Reading a minibinder interface one mutation at a time

A lysine on one helix of the target, a ferritin/DPS domain-containing protein, offers a partner both a charged tip and a greasy stalk. Around it lies a mix of polar and hydrophobic side chains, facing an 85-residue minibinder. All structures and binding effects here are computed, not measured.

Target: MRYTKGNKMNTTNKTRRQKSHVNSLSKSNKTYSHQNIVSMFLQMLNTVKLYHWKTTSYAEHKATDELYSKLNESIDTFVETMLGKTGSRVNLTNTRSIPLLDYTDLNHFKKAVEIAKQFLINMGTDAILKSNTNTDLLNIRDEILGHLNQFTYLLTFK

Starting binder: PSKEELKEKMIDKMMESAEFIIEQAKKKGKATDKIEELKEKVENSDDPKQIDALALMNMFEELDLSDSPVLDELLEVYKALQAAQ

The predicted pose of the binder on its target:
């Protein structure tokens, strides 16, 4: 299937590109709202803690214990820095819930870790966060990403 | 593979993922409007956006579809494209 648009010269070229593209743009702005950042961080912490309790591997149990501790500390720093820069507080009354990702299999848990890494990596492409006024937040993001990458390395040990 | 070949493959995998998620959401009685909008965005673009790929990955998790080979393929191509950039 082709993904190129047809023509756009009809209707004004410049004033009536009204197809569905506006909806797509508004979705990208919400991914790194304060509410969604906090929700995704809480989801990461819960996912790691649940697997820490469910794994029967001592190596995994120890590695996820260390990961949780490092994530909890660096996520707290990120959120406090974020809120301190804007003078605001997080309001999650419109979110209501976050999913519980309850994995018993290491391979499925590792997929969740990889998705978390992608959330952190893509943060650097966000129009607001990529500003040079947010290098402090992206530095903390790099630390969080580093903890996840080190965890992936630790999982190669038996 | 070239960067352009990986981008084309990435769009194909994103479309396959969206179609799979729509099908599974319907079987579970879940709304599909959000994923159908995302599918249309991907279909109308020749440049795969990282944010749209991430949205698809999150939908796999939200619908408890993480054991699907479709997700494995999406992640694999996404990582290859990231490495080529």
């Amino acid at each position: 299937m082709r993904y190129t648009k047809g023509n756009k010269m009809n209707t004004t070229n410049k004033t009536r590109r009204q197809k569905s593209h506006v909806n797509s743009l508004s979705k990208s702005n919400k991914t790194y709202s304060h509410q969604n950042i906090v929700s995704m961080f809480l989801q990461m912490l819960n996912t790691v803690k649940l697997y820490h309790w469910k794994t029967t591997s001592y190596a995994e149990h120890k590695a996820t214990d260390e990961l949780y501790s490092k994530l909890n500390e660096s996520i707290d720093t990120f959120v406090e820095t974020m809120l301190g820069k804007t003078g605001s507080r997080v309001n999650l009354t419109n979110t209501r819930s976050i999913p519980l990702l309850d994995y018993t299999d290491l391979n499925h848990f590792k997929k969740a870790v990889e998705i978390a890494k992608q959330f952190l990596i893509n943060m650097g492409t966000d129009a607001i966060l990529k500003s040079n006024t947010n290098t402090d937040l992206l530095n903390i993001r790099d630390e969080i990403l580093g903890h996840l990458n080190q965890f992936t390395y630790l999982l190669t040990f038996k | 593979p070239s960067k352009e070949e990986l981008k084309e493959k990435m769009i194909d995998k994103m479309m396959e993922s969206a179609e799979f998620i729509i099908e599974q959401a319907k079987k579970k009685g879940k709304a599909t409007d959000k994923i159908e909008e995302l599918k249309e965005k991907v279909e109308n673009s020749d440049d795969p956006k990282q944010i749209d790929a991430l949205a698809l990955m999150n939908m796999f998790e939200e619908l408890d579809l993480s054991d699907s080979p479709v997700l494995d393929e999406l992640l694999e191509v996404y990582k290859a494209l990231q490495a080529a950039q």

That lysine is the target's Lys111. Each mutant changes one binder residue in the parent, meaning the best design so far.

Consider Lys49Asn. Does it raise, lower, or preserve binding? Prediction: it roughly preserves it, and the parent stays. Neither side chain at this loop position keeps steady contact with the target. The binder's Tyr78 gains a hydrogen bond to target Asn122, without evident benefit.

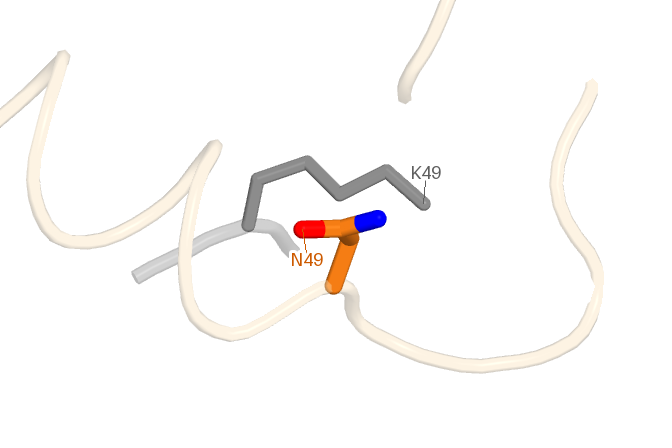
Lys49Asn, old side chain gray and new orange, with no target residue (blue in close-ups) near enough to draw. These views use one predicted model apiece and draw its polar contacts as dashes; the discussion ignores those that don't recur across predictions.

Does the Lys79Ile mutant gain or lose affinity? Prediction: it loses affinity. Lys79, on binder helix 4, forms a salt bridge with target Glu114. Uncharged isoleucine cannot, which may be why the mutant has no reliable placement on the target.

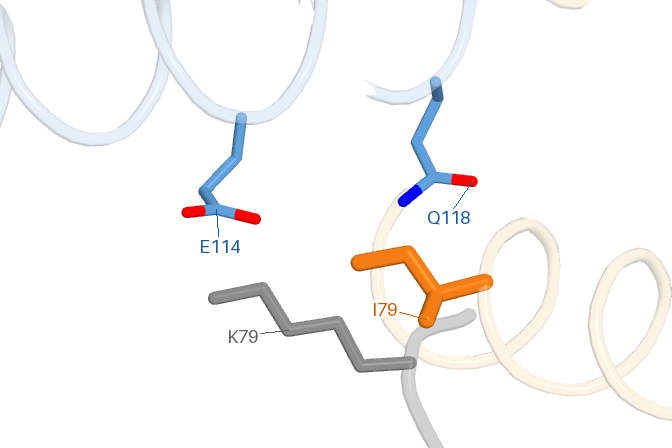
Lys79Ile beside target Glu114 and Gln118.

Does Leu75Phe give the target a stronger partner than the parent? Prediction: no, a weaker one. Leu75, also on helix 4, rests against target Lys111. With phenylalanine the binding arrangement becomes uncertain; perhaps the rigid ring fits poorly beside the lysine's stalk.

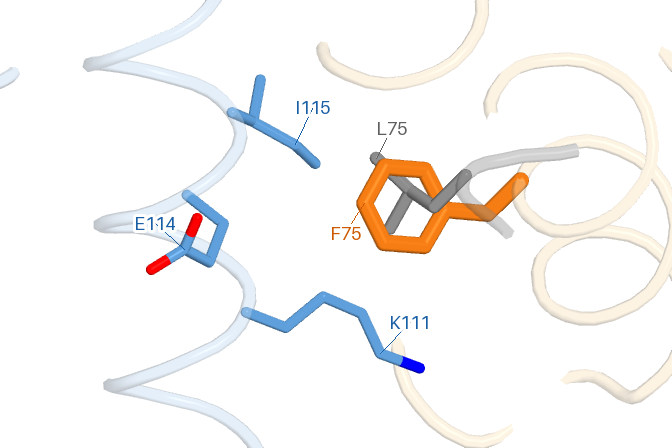
Leu75Phe with target Lys111, Glu114 and Ile115.

What does Asp72Leu do to binding? Prediction: it lowers it. Asp72, on helix 4, pairs with the positive tip of target Lys111. Leucine has a similar shape but no charge, and no dependable complex emerges, suggesting that the salt bridge helps position the binder.

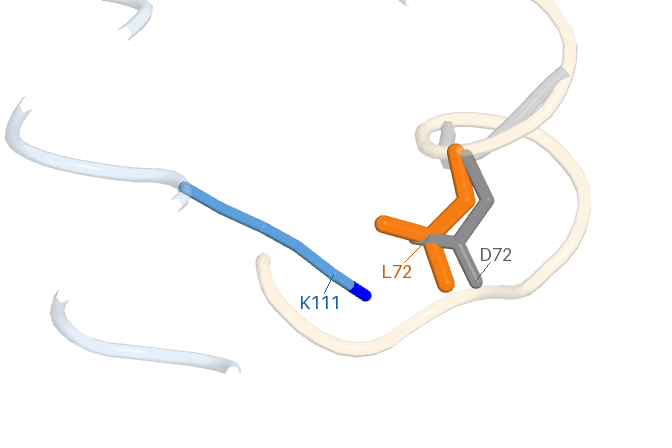
Asp72Leu, overlaid on the parent's pose, near target Lys111.

Is affinity gained or lost with Leu75Asp? Prediction: it is lost. Aspartate could in principle pair with target Lys111, which leucine leans on, yet the mutant cannot be placed with confidence. A complementary charge apparently does not substitute for leucine's nonpolar fit.

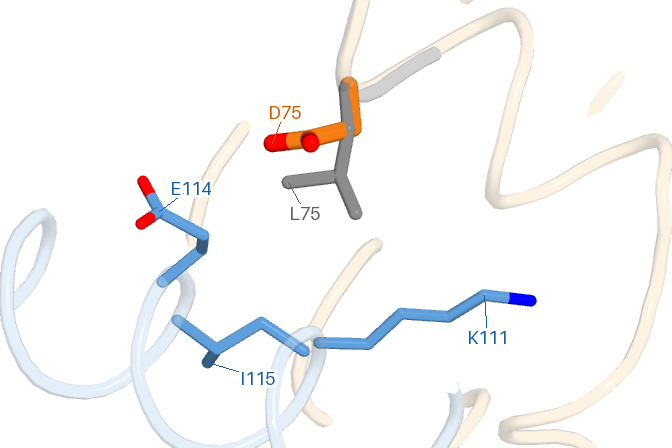
Leu75Asp, overlaid on the parent's pose, with target Lys111, Glu114 and Ile115.

Would Glu61Phe make a stronger partner? Prediction: no, a weaker one. Glu61, on binder helix 3, lies against target Leu101 and Ile115. These neighbours are hydrophobic, but phenylalanine leaves the docking in doubt, possibly because its ring is too bulky.

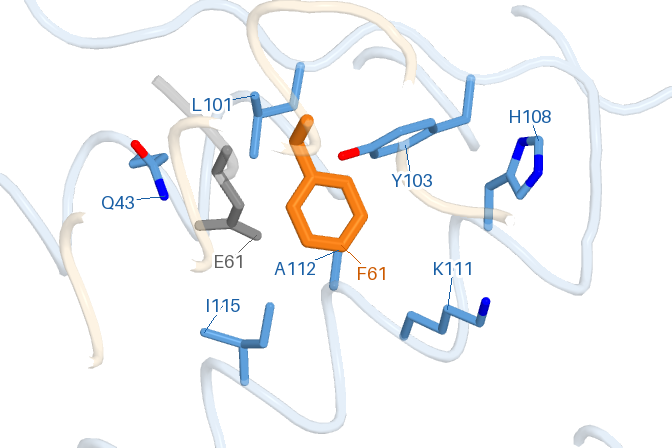
Glu61Phe among target residues including Leu101, Tyr103, Ala112 and Ile115.

Take Leu75Met. Does binding rise, fall, or hold? Prediction: it falls. Even this hydrophobic replacement trades leucine's contact with target Lys111 for an uncertain pose. Together with phenylalanine and aspartate, it suggests that leucine's particular branched shape matters. The starting design remains the parent.

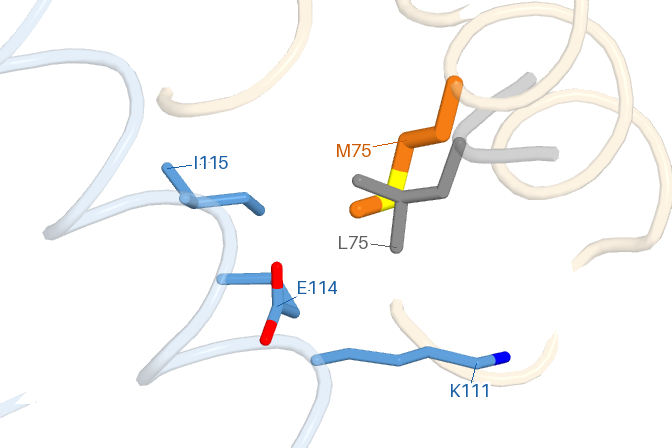
Leu75Met beside target Lys111, Glu114 and Ile115.

Does Tyr78Gln gain or lose affinity? Prediction: it gains a great deal, and becomes the parent. Tyrosine on helix 4 presses against target Gln118, whereas glutamine only grazes it. The binder shifts, bringing its Met57 against target Gln118, its Leu75 against Glu114 and its Gln82 against Ile121. Removing the large ring plausibly lets both helices settle more closely.

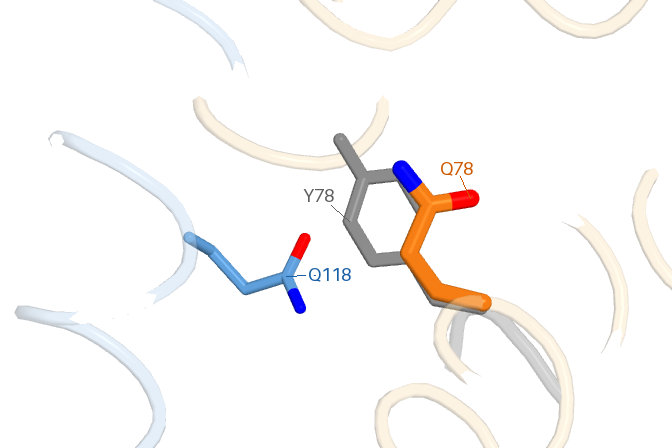
Tyr78Gln near target Gln118, with the old binder overlaid on the new pose.

Is Glu43Phe a stronger partner than this parent? Prediction: no, a much weaker one. Glu43, on binder helix 2, has no lasting target contact. In a shifted pose, the phenylalanine and the binder's Met15 both meet target Tyr3, outside the main site. These added contacts do not explain the large loss.

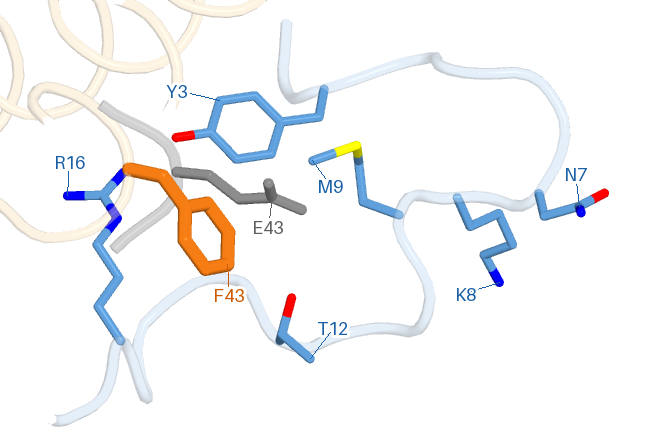
Glu43Phe with target residues including Tyr3, Met9 and Arg16.

Consider Glu61Leu. Does it raise, lower, or preserve binding? Prediction: it raises it, and is carried forward. In this parent, glutamate touches target Ile115; leucine reaches Leu101 and Ala112 as well. As the binder moves, its Glu62 meets target Pro99 and its Ser66 meets His108, while its Met57 leaves Gln118. This hydrophobic patch seems to suit a medium-sized nonpolar side chain better than a charge or a ring, although phenylalanine was tried in a different parent.

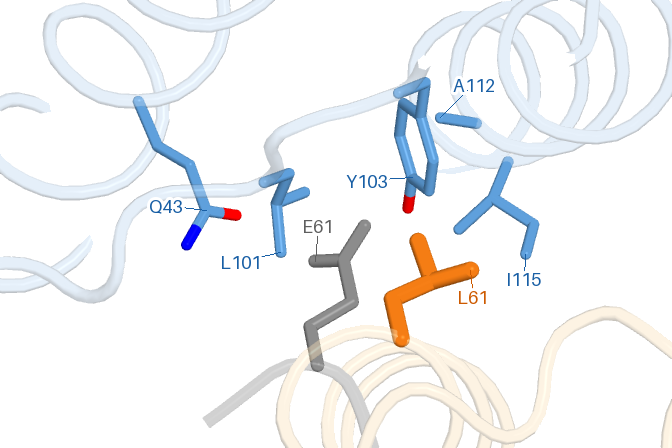
Glu61Leu among target Gln43, Leu101, Tyr103, Ala112 and Ile115.

Does affinity go up or down with Leu54Phe? Prediction: up, and this mutant becomes the parent. Both residues, on helix 3, contact target Gln118, Phe119 and Asn122, but the broader ring may cover them better. The pose also adjusts: binder Asp52 replaces Ile51 against target Thr31 and hydrogen-bonds to target Asn36, while binder Gln78 hydrogen-bonds to Asn122.

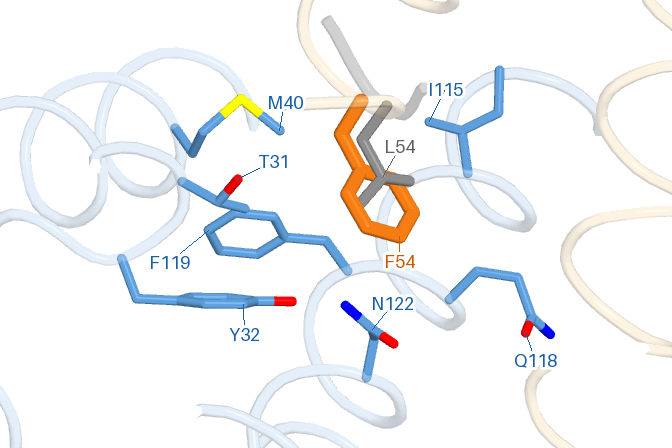
Leu54Phe with target residues including Gln118, Phe119 and Asn122, the old binder overlaid on the new pose.

Does Ser66Leu offer the target a stronger partner? Prediction: no, a weaker one. This loop position keeps its contact with target His108 and its backbone hydrogen bond to Lys111, and leucine adds Tyr103. But the binder shifts: its Asp52 hydrogen-bonds to target Thr31 instead of Asn36, and its Phe54 exchanges Asn122 for Met40 and Ile115. The rearrangement may cost more than the extra packing returns.

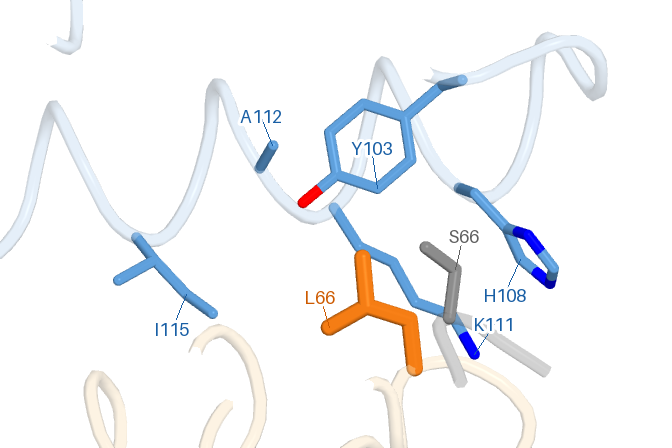
Ser66Leu near target residues including Tyr103, His108 and Lys111.

How does Gln85Leu affect binding? Prediction: it leaves it about the same, so the parent stays. At the binder's tail, glutamine brushes target Thr125 and leucine sits more fully against it. A contact at the rim apparently adds little.

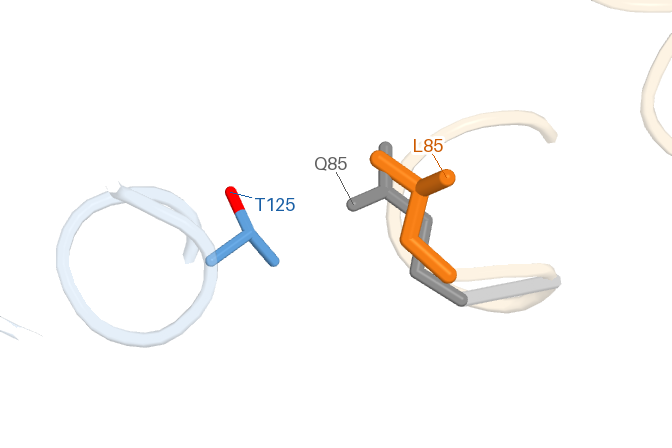
Gln85Leu beside target Thr125, with the old binder overlaid on the new pose.

Does the Asp52Leu mutant gain or lose affinity? Prediction: it loses a great deal. From its loop, aspartate touches target Thr31 and hydrogen-bonds to Asn36. Leucine holds neither, and binder Ile51 returns to Thr31 as the pose shifts. This polar edge probably needs a hydrogen-bonding side chain.

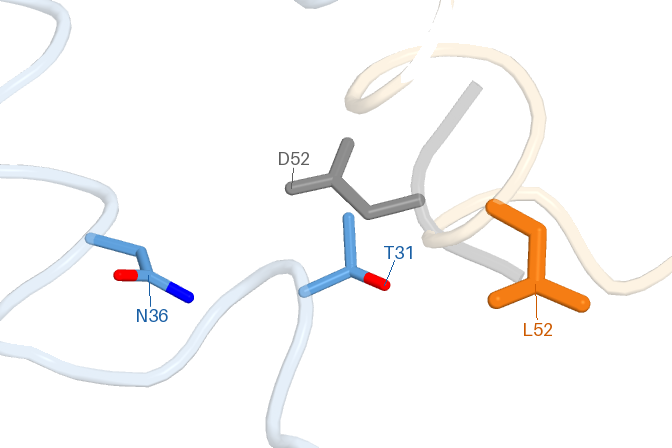
Asp52Leu with target Thr31 and Asn36.

Would Gln82Ala be a stronger partner than the parent? Prediction: no, a comparable one, and it is not kept. Glutamine on helix 4 rests on target Ile121; alanine only skims Gln118, Asn122 and Thr125. Binder Gln78 gains packing and a hydrogen bond with Gln118, which may compensate.

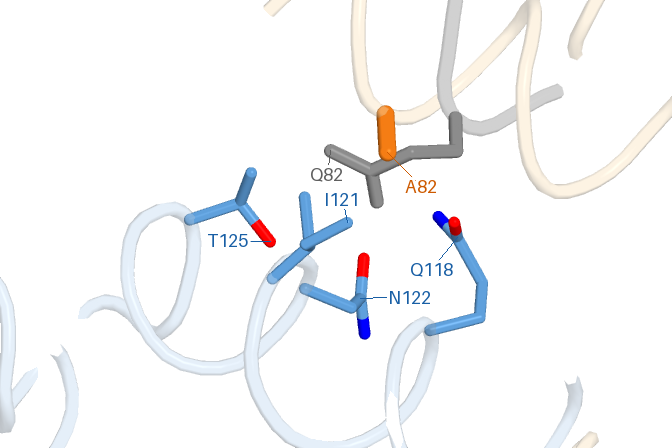
Gln82Ala near target Gln118, Ile121, Asn122 and Thr125.

Take Leu71Gly. Does binding rise, fall, or hold? Prediction: it falls. Leucine on helix 4 nestles against target Lys111 and Ile115; glycine loses both and may also loosen the helix. The shifted binder gains contacts with target Tyr103 and a hydrogen bond to Thr31, but its Asp52 and Ser66 lose their hydrogen bonds to Asn36 and Lys111, and its Asp67 loses packing against His108.

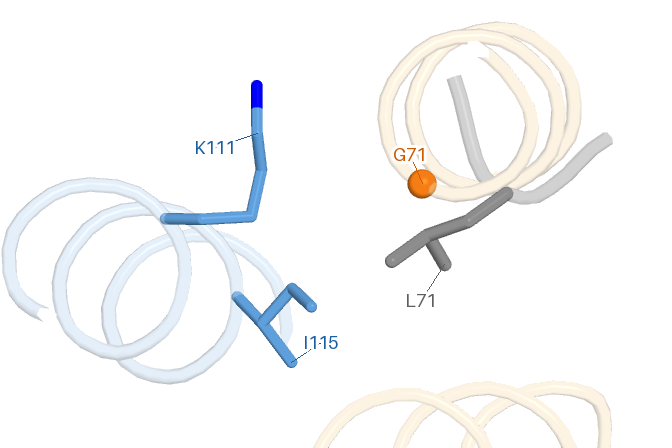
Leu71Gly beside target Lys111 and Ile115.

The best design overall carries Tyr78Gln, Glu61Leu and Leu54Phe. It is predicted to bind far better than the start, with a confidently modelled interface.

Final binder: PSKEELKEKMIDKMMESAEFIIEQAKKKGKATDKIEELKEKVENSDDPKQIDAFALMNMFLELDLSDSPVLDELLEVQKALQAAQ

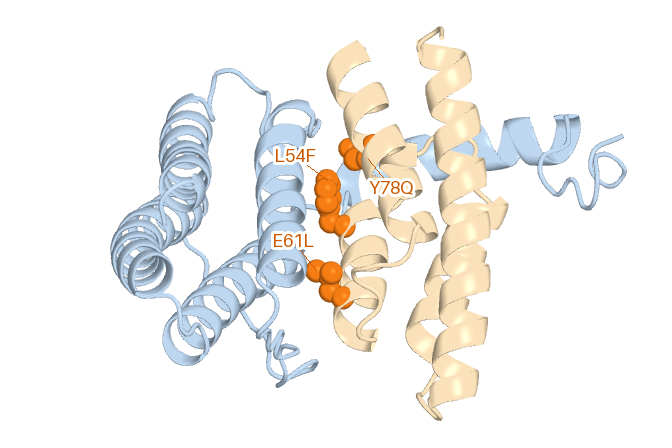
The final complex, target pale blue and binder pale orange, with the Leu54Phe, Glu61Leu and Tyr78Gln side chains as orange spheres.

The predictions favor a binder whose hydrophobic side chains are sized to the site: phenylalanine at 54 against target Phe119, leucine at 61 among Leu101, Ala112 and Ile115, and leucines at 71 and 75 along the target helix bearing Lys111. Around these they favor polar partners: binder Asp72 and Lys79 for salt bridges to target Lys111 and Glu114, and binder Asp52 and Gln78 for hydrogen bonds to target Asn36 and Asn122.

Binder positions 49, 82 and 85 tolerate the changes tried. The predictions argue against aromatic rings at 43, 61, 75 or 78, leucine in place of the small Ser66, stripping the side chain from 71, and swapping the charged residues at 52, 72 or 79 for hydrophobic ones.